The target is a zinc finger Ogr/Delta-type domain-containing protein from Sphingobacteriaceae.

Target sequence: MTYNIQPEFDCRACVKCGQRPVVEQVKKLYKIKCLNKDCNNAVGGTILNFLKWNELNKPRENTNRKEDNDAIKRTA

Starting nanobody, numbered sequentially rather than by an antibody scheme: QVQLVESGGGLVQAGGSLTLSCVASGRTSSLIFVGWFRQAPGKEREFVAAIIIVINIINYADSVKGRFTISRDDAKNTVYLQMNSLKPEETAVYYCAAALPLGSPDSEEYVDYWGQGTQVTVSS

Modelled complex:
């Protein structure tokens, strides 16, 4: 089953197309996903992991090369 | 921060009905779910029912399906548990529970906020 995320809930849009994600449930598994099949963008598991969804959908332009914690390891 | 306060517990005969209330205060718009767990003496706390707020659906434990109804009143920040056809084994402290964005709607492992609990006693 597919459910709309309530409009007041703060989560990032799909980084690829900018549309708000939906939640798909199959038995006890949950998937936060983009409805645009061309994006092929989803986070799934046994929990509603909006933290992981937001992490994977950070704005793409924000590629900081600071020396704080991950600048060297963010190579292609 | 979110605070949860339960009310409505008490003594009821088997087959009777009772309505529990949970009033939430604070930043409730970020919650994944609000729901109910219960703990009988000497037993582990178990899931009863929850509203998965983020997608506006409801989950029930199999043992209460068809007898219990969870609902909410957003204007009052209140979640209700209507309990019908109560059984003596449902005697327990009932806890209101809520979770932030990393939660499972049927597992206390991801509960971020608990109420103090309200006692429900079902006599034979």
């Amino acid at each position: 089953m597919t459910y709309n995320i309530q409009p007041e809930f703060d989560c990032r849009a799909c980084v690829k197309c900018g549309q708000r994600p939906v939640v798909e449930q199959v038995k006890k598994l949950y998937k936060i996903k983009c409805l645009n099949k061309d994006c092929n963008n989803a986070v799934g598991g046994t929990i509603l992991n909006f933290l992981k969804w937001n992490e994977l959908n950070k704005p793409r332009e924000n590629t900081n090369r600071k020396e704080d914690n991950d600048a060297i390891k963010r190579t292609a | 921060q979110v605070q949860l306060v339960e009310s409505g517990g008490g003594l009821v005969q088997a087959g009777g009905s009772l309505t529990l209330s949970c009033v939430a205060s604070g930043r409730t718009s970020s919650l994944i779910f609000v729901g109910w767990f219960r703990q009988a003496p000497g037993k582990e706390r178990e899931f009863v029912a929850a509203i998965i707020i983020v997608i506006n659906i409801i989950n029930y434990a199999d043992s209460v399906k068809g007898r219990f109804t969870i609902s909410r009143d957003d204007a009052k920040n209140t979640v209700y548990l209507q309990m019908n056809s109560l059984k003596p084994e449902e005697t327990a402290v009932y806890y209101c529970a809520a979770a932030l964005p990393l939660g499972s709607p049927d597992s206390e492992e991801y509960v971020d906020y608990w109420g103090q609990g309200t006692q429900v006693t079902v006599s034979s």

Every structure and binding effect described here is a computational prediction, not a measurement.

The first candidate made edits I55D and G103N to the template, meaning the best design so far, and predicted binding fell sharply. The binder's I55, in CDR2, had packed against target Y3, I5 and V23, while its G103, in CDR3, shared a backbone hydrogen bond with target L48. No reliable pose emerged. A charge on that hydrophobic patch was plausibly costly, though either edit could have been responsible.

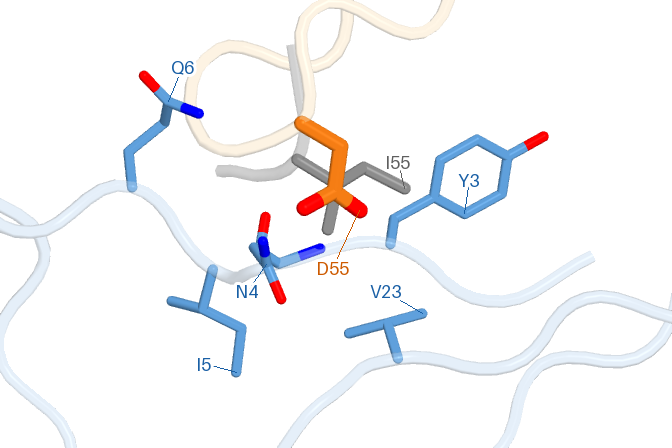
I55D laid onto the template's pose near target Y3, I5 and V23, with the old side chain gray, the new one orange and target residues blue. Each close-up shows one of several predicted models, with close polar atoms joined by dashes; some don't hold up in repeat predictions, and the text doesn't count them.

With I55W alone, affinity was expected to decrease greatly. The packing on target Y3, I5 and V23 gave way to an uncertain pose. Tryptophan is hydrophobic too, so its large, rigid ring probably did not fit the space.

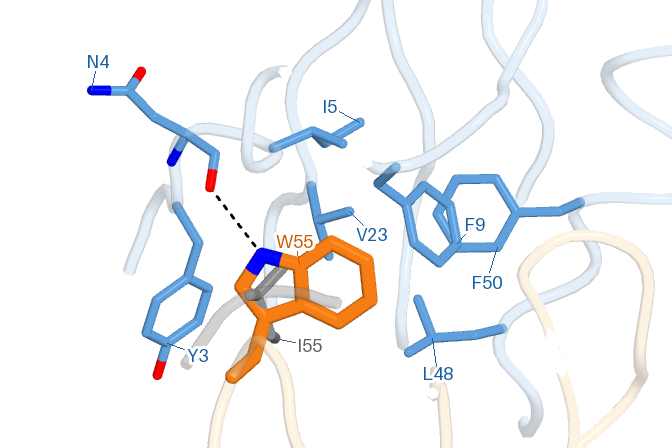
I55W among target Y3, I5, F9 and V23.

When the binder took on I32V in CDR1, its predicted engagement was preserved. Isoleucine had touched target F9, L48 and F50; valine, a carbon shorter, reached only F9 and L48. The F50 contact seemed dispensable, but the template stayed unchanged.

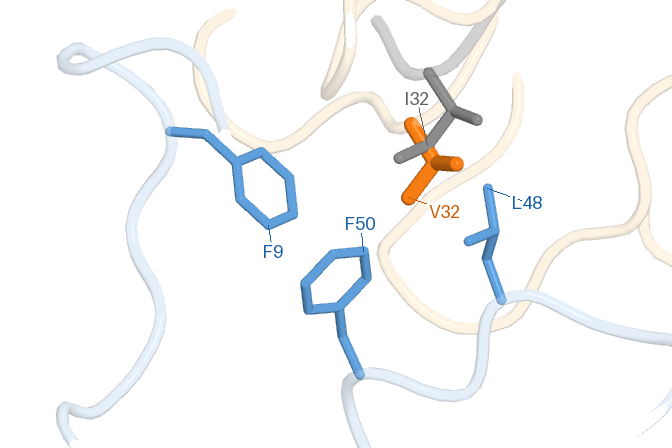
I32V beside target F9, L48 and F50.

S30E with I55T left the modelled hold looser than the template's. The binder's S30, in CDR1, had only grazed target F9, and the candidate could not be placed with confidence. Threonine is branched like isoleucine but smaller and polar, which may have suited the hydrophobic patch poorly. The glutamate's share was unclear.

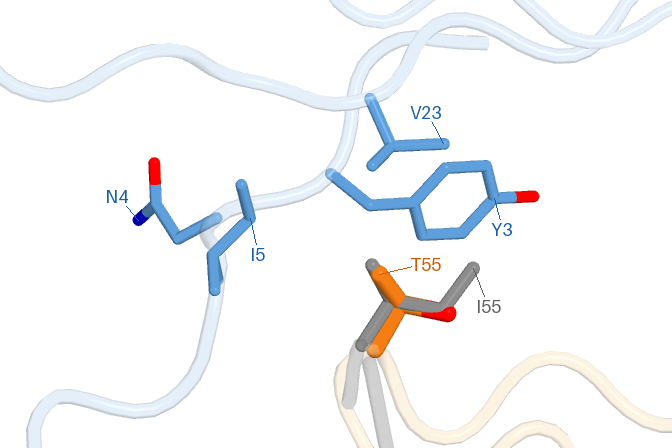
I55T near target Y3, I5 and V23.

The binder was next changed by I55Q and L102K, and severe impairment was predicted. Its L102, in CDR3, had rested on target I47, N49 and L51. No dependable pose remained, perhaps because both edits brought polar groups to largely hydrophobic surfaces.

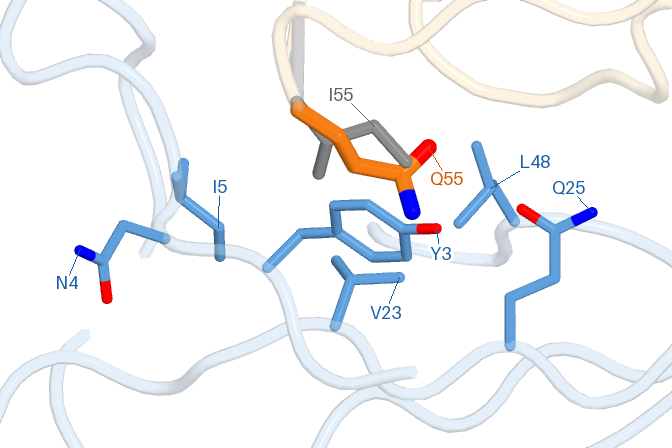
I55Q near target Y3, I5 and V23.

For S30M with S104T, computed binding moved in neither direction. M30 packed against target D10, where serine had merely brushed F9. In CDR3, T104 settled on target I47, firming up serine's faint contact with T46 and I47. Added contacts did not guarantee a gain, and the pair was not kept.

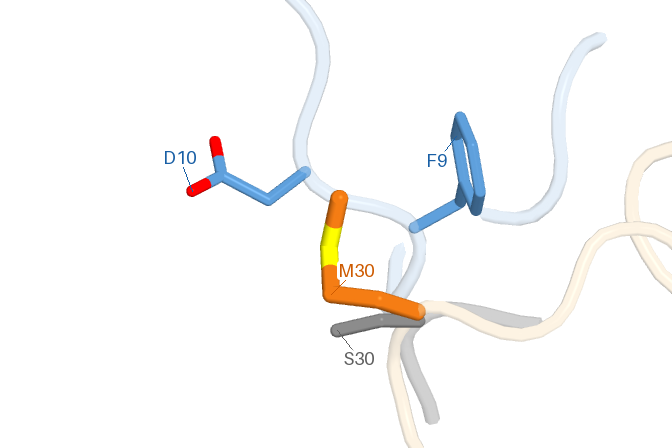
S30M near target F9 and D10, with the old binder laid onto the new pose.

Given I55L and P105L, affinity was expected to stay put. L55 held on to target Y3 and V23 but not I5, and L105, in CDR3, lay against target Y30 as proline had. Leucine matches isoleucine in size and hydrophobicity, which probably explained its tolerance at binder position 55. Neither edit was carried forward.

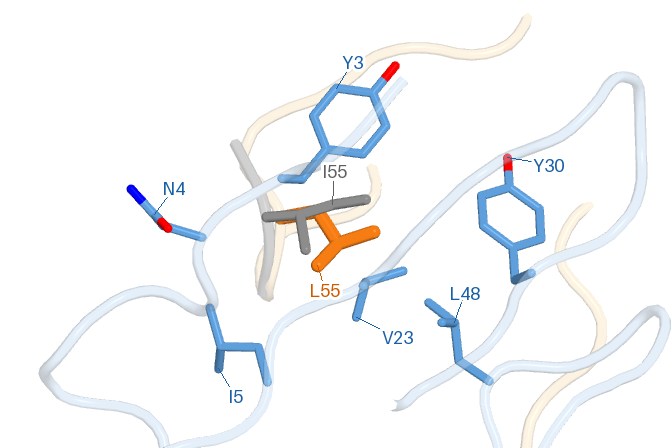
I55L among target Y3, I5 and V23.

Taking on L31V and V54M impaired the binder's predicted engagement. Its L31, in CDR1, had scarcely met target F9, whereas V54, in CDR2, packed on target F9 and F50 and made a backbone hydrogen bond with Q6. The pose became uncertain. A longer methionine might have disturbed that arrangement, but the edits were not tested apart.

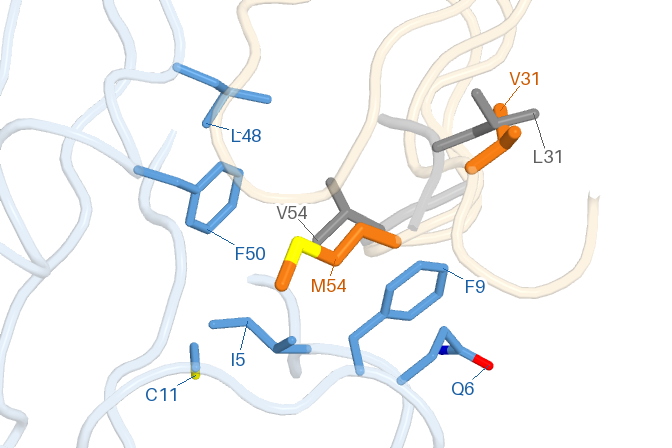
V54M and L31V near target Q6, F9 and F50.

S30M with L102Y made the modelled hold tighter, and this candidate became the template. M30 again reached target D10, while Y102 packed only on target L51, giving up leucine's contacts with I47 and N49. Since S30M had appeared in a neutral pair, tyrosine was the likelier contributor, although it was not isolated and the contacts did not explain the gain.

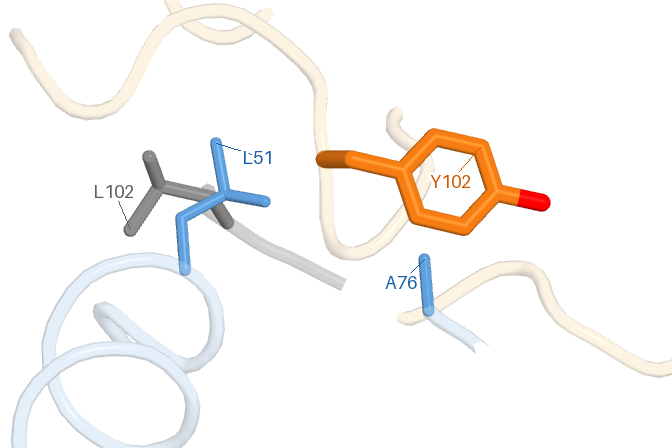
L102Y near target L51, with the old binder laid onto the new pose.

The new template was changed by G103R, and the prediction was weaker binding. Here glycine had no consistent target contact, and arginine only skimmed target I47, N49 and L51. The binder's I32 gained packing on target L48, but the large, charged newcomer apparently found no good partner in this pose.

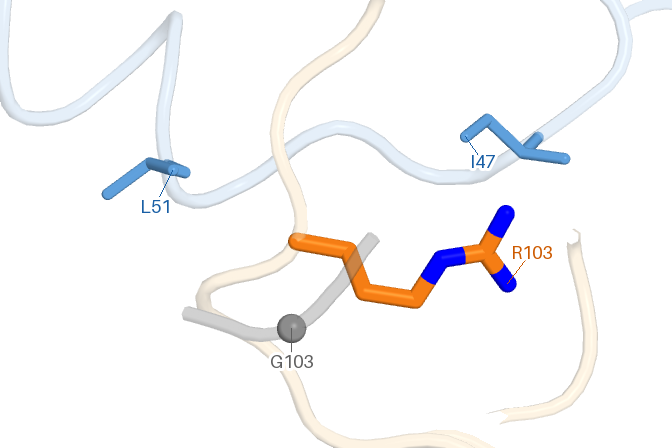
G103R near target I47 and L51.

For N59F with Y102F, computed binding went down. The binder's N59, in CDR2, had hydrogen-bonded to target Y30; phenylalanine cannot do so and made only glancing contact. F102 extended its packing from target L51 to I47 and N49. Both edits removed polar groups, and the lost hydrogen bond offered one possible explanation.

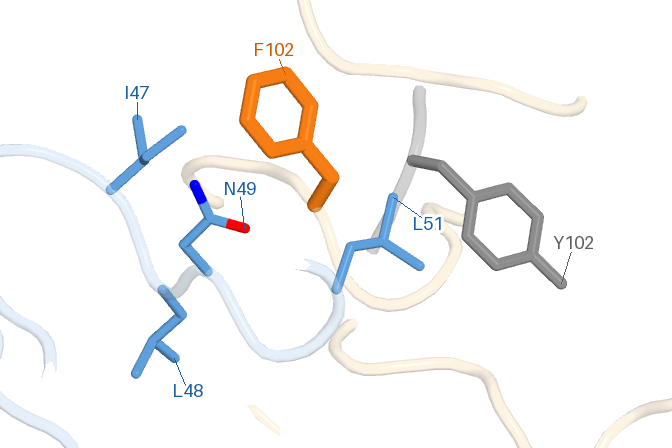
Y102F near target I47, N49 and L51, with the old binder laid onto the new pose.

With P101L and G103R together, affinity was expected to increase greatly, and the candidate became the template. In CDR3, proline's backbone hydrogen bond with target L51 was replaced by leucine packing on I47, N49 and L51. R103 now hydrogen-bonded to target T46 and lay against I47.

The pose shifted as well. The binder's S29 gained a backbone hydrogen bond with target D10, I32 met target L48, and V54 met target I5, while I55 left I5 and Y102 left L51. Because G103R alone had been unfavorable, P101L evidently mattered. Removing proline's constraint may have let the loop seat the arginine, though P101L was never tried alone.

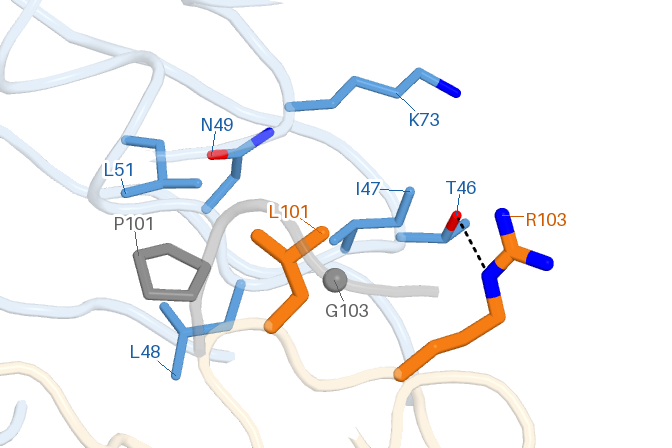
P101L and G103R beside target T46, I47, N49 and L51, with the old binder laid onto the new pose.

When the binder took on I57V in CDR2, predicted engagement held steady. Both side chains packed on target Y3, so isoleucine's extra carbon seemed to add little. The template was retained.

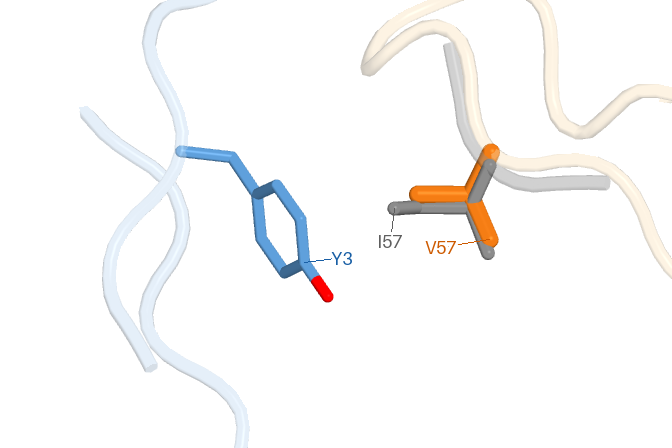
I57V beside target Y3.

I32V, tried on this newer template, left the modelled hold tighter and was adopted. As before, valine kept target F9 and L48 and released F50, but this time the binder's R103 also gained packing on target T46. The smaller residue may have let the shifted interface settle. An edit that had been neutral was worth testing again in new surroundings.

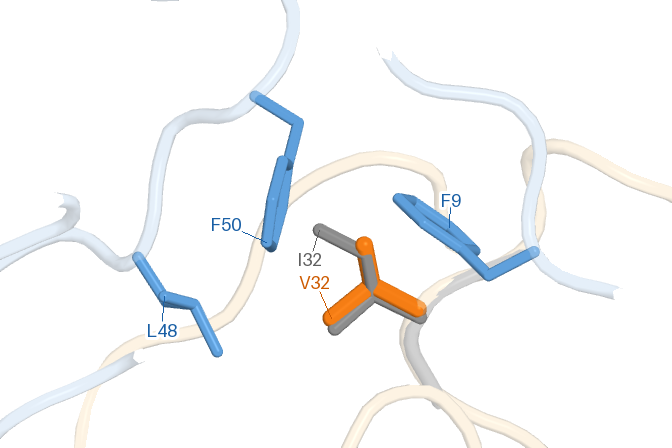
I32V near target F9, L48 and F50.

The binder, now carrying V32, was changed by I57V, with no net effect predicted. Valine once more preserved the contact with target Y3, suggesting that either branched side chain sufficed. I57 stayed in the template.

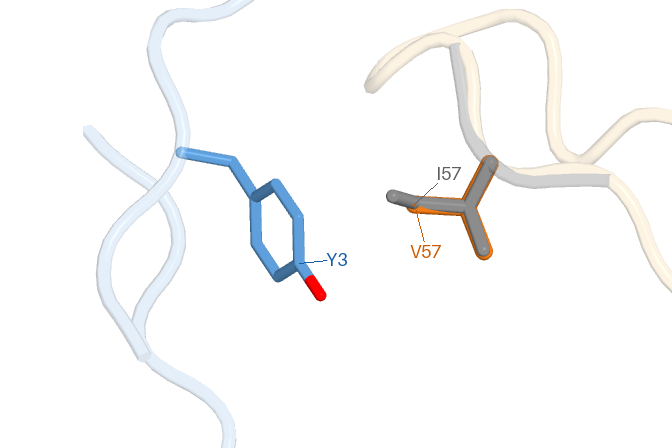
I57V against target Y3.

For L31G with Y110L, computed binding dropped steeply. Binder position 31 touched target F9 lightly either way, but in CDR3, Y110's packing on target I47 became weak contact with L48 and L51. The pose moved: the binder's R103 gained a salt bridge with target D10, while S29 lost its backbone bond to that residue. Framework R72 lost a salt bridge with target E8, and framework D74 moved away from the same like-charged glutamate. Losing the aromatic ring, loosening CDR1 with glycine, or both could have caused the slip.

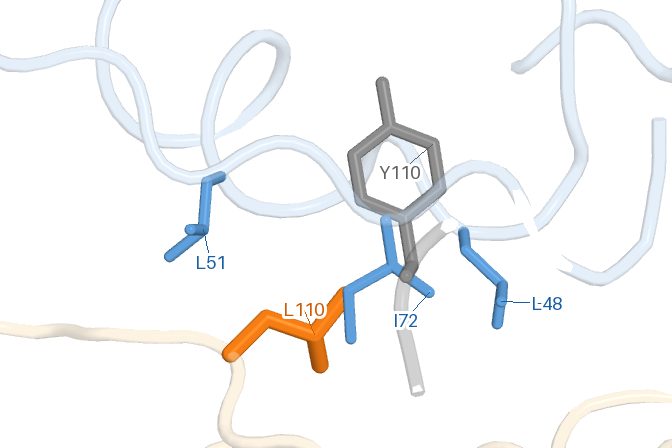
Y110L near target L48 and L51, with the old binder laid onto the new pose.

Given R27K and Y102V, affinity was expected to decrease greatly. Neither residue at binder position 27, in CDR1, touched the target consistently. Y102 had by now come to pack on target Y30 and share a backbone hydrogen bond with L48; valine kept only the bond. The binder's I52 gained packing on target Y30 and its D106 a salt bridge with target K28, but V32 lost target L48, L101 lost I47, and R103 lost its hydrogen bond to T46. This suggested that the tyrosine supported its neighbors, though R27K could not be excluded.

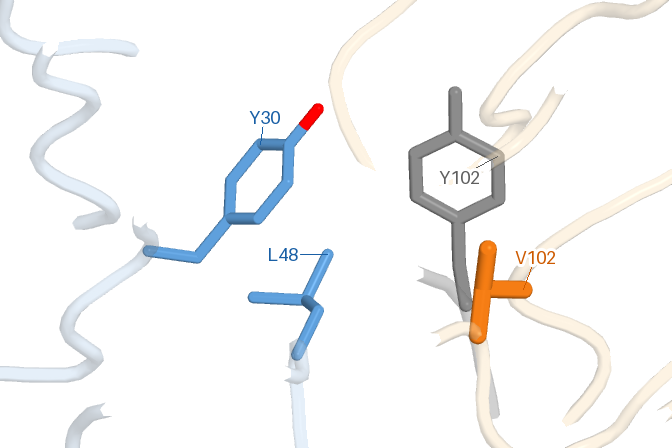
Y102V near target Y30 and L48.

The best design overall carried S30M, I32V, P101L, L102Y and G103R. It had a confidently modelled interface and was predicted to bind far better than the start.

Final sequence: QVQLVESGGGLVQAGGSLTLSCVASGRTSMLVFVGWFRQAPGKEREFVAAIIIVINIINYADSVKGRFTISRDDAKNTVYLQMNSLKPEETAVYYCAAALLYRSPDSEEYVDYWGQGTQVTVSS

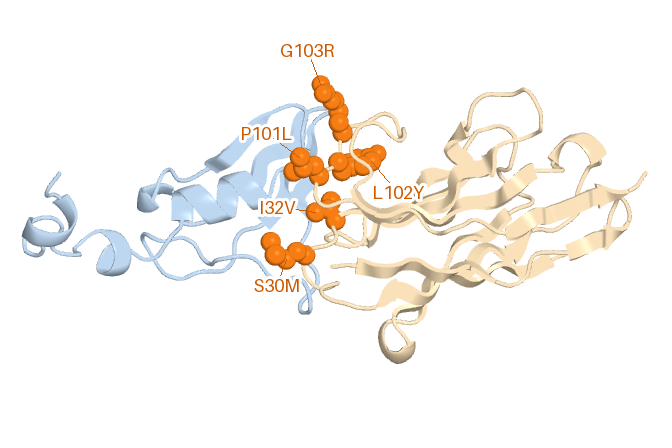
The final complex, with the target pale blue, the binder pale orange and the side chains that differ from the start as orange spheres.

The predictions favored a largely hydrophobic interface edged with polar bonds. In CDR2, they favored isoleucine or leucine at 55 against target Y3 and V23, isoleucine or valine at 57 against Y3, and retaining V54 against F9 and F50, with its backbone bonded to Q6. In CDR1, they preferred valine at 32 against target F9 and L48 once the pose had shifted. In CDR3, they favored L101 on target I47, N49 and L51 together with R103 at T46, supported by Y102 on target Y30 and Y110 on I47. The binder's S29 backbone bonded to target D10, and its R72 to Q6 and E8, while M30 made no notable contact in the final model.

The predictions argued against tryptophan at binder position 55 and against R103 while P101 remained. Less certainly, because the edits came in pairs, they also disfavored polar or charged residues at 55, methionine at 54, phenylalanine at 59, and trading the tyrosine at 102 or 110 for a smaller aliphatic side chain.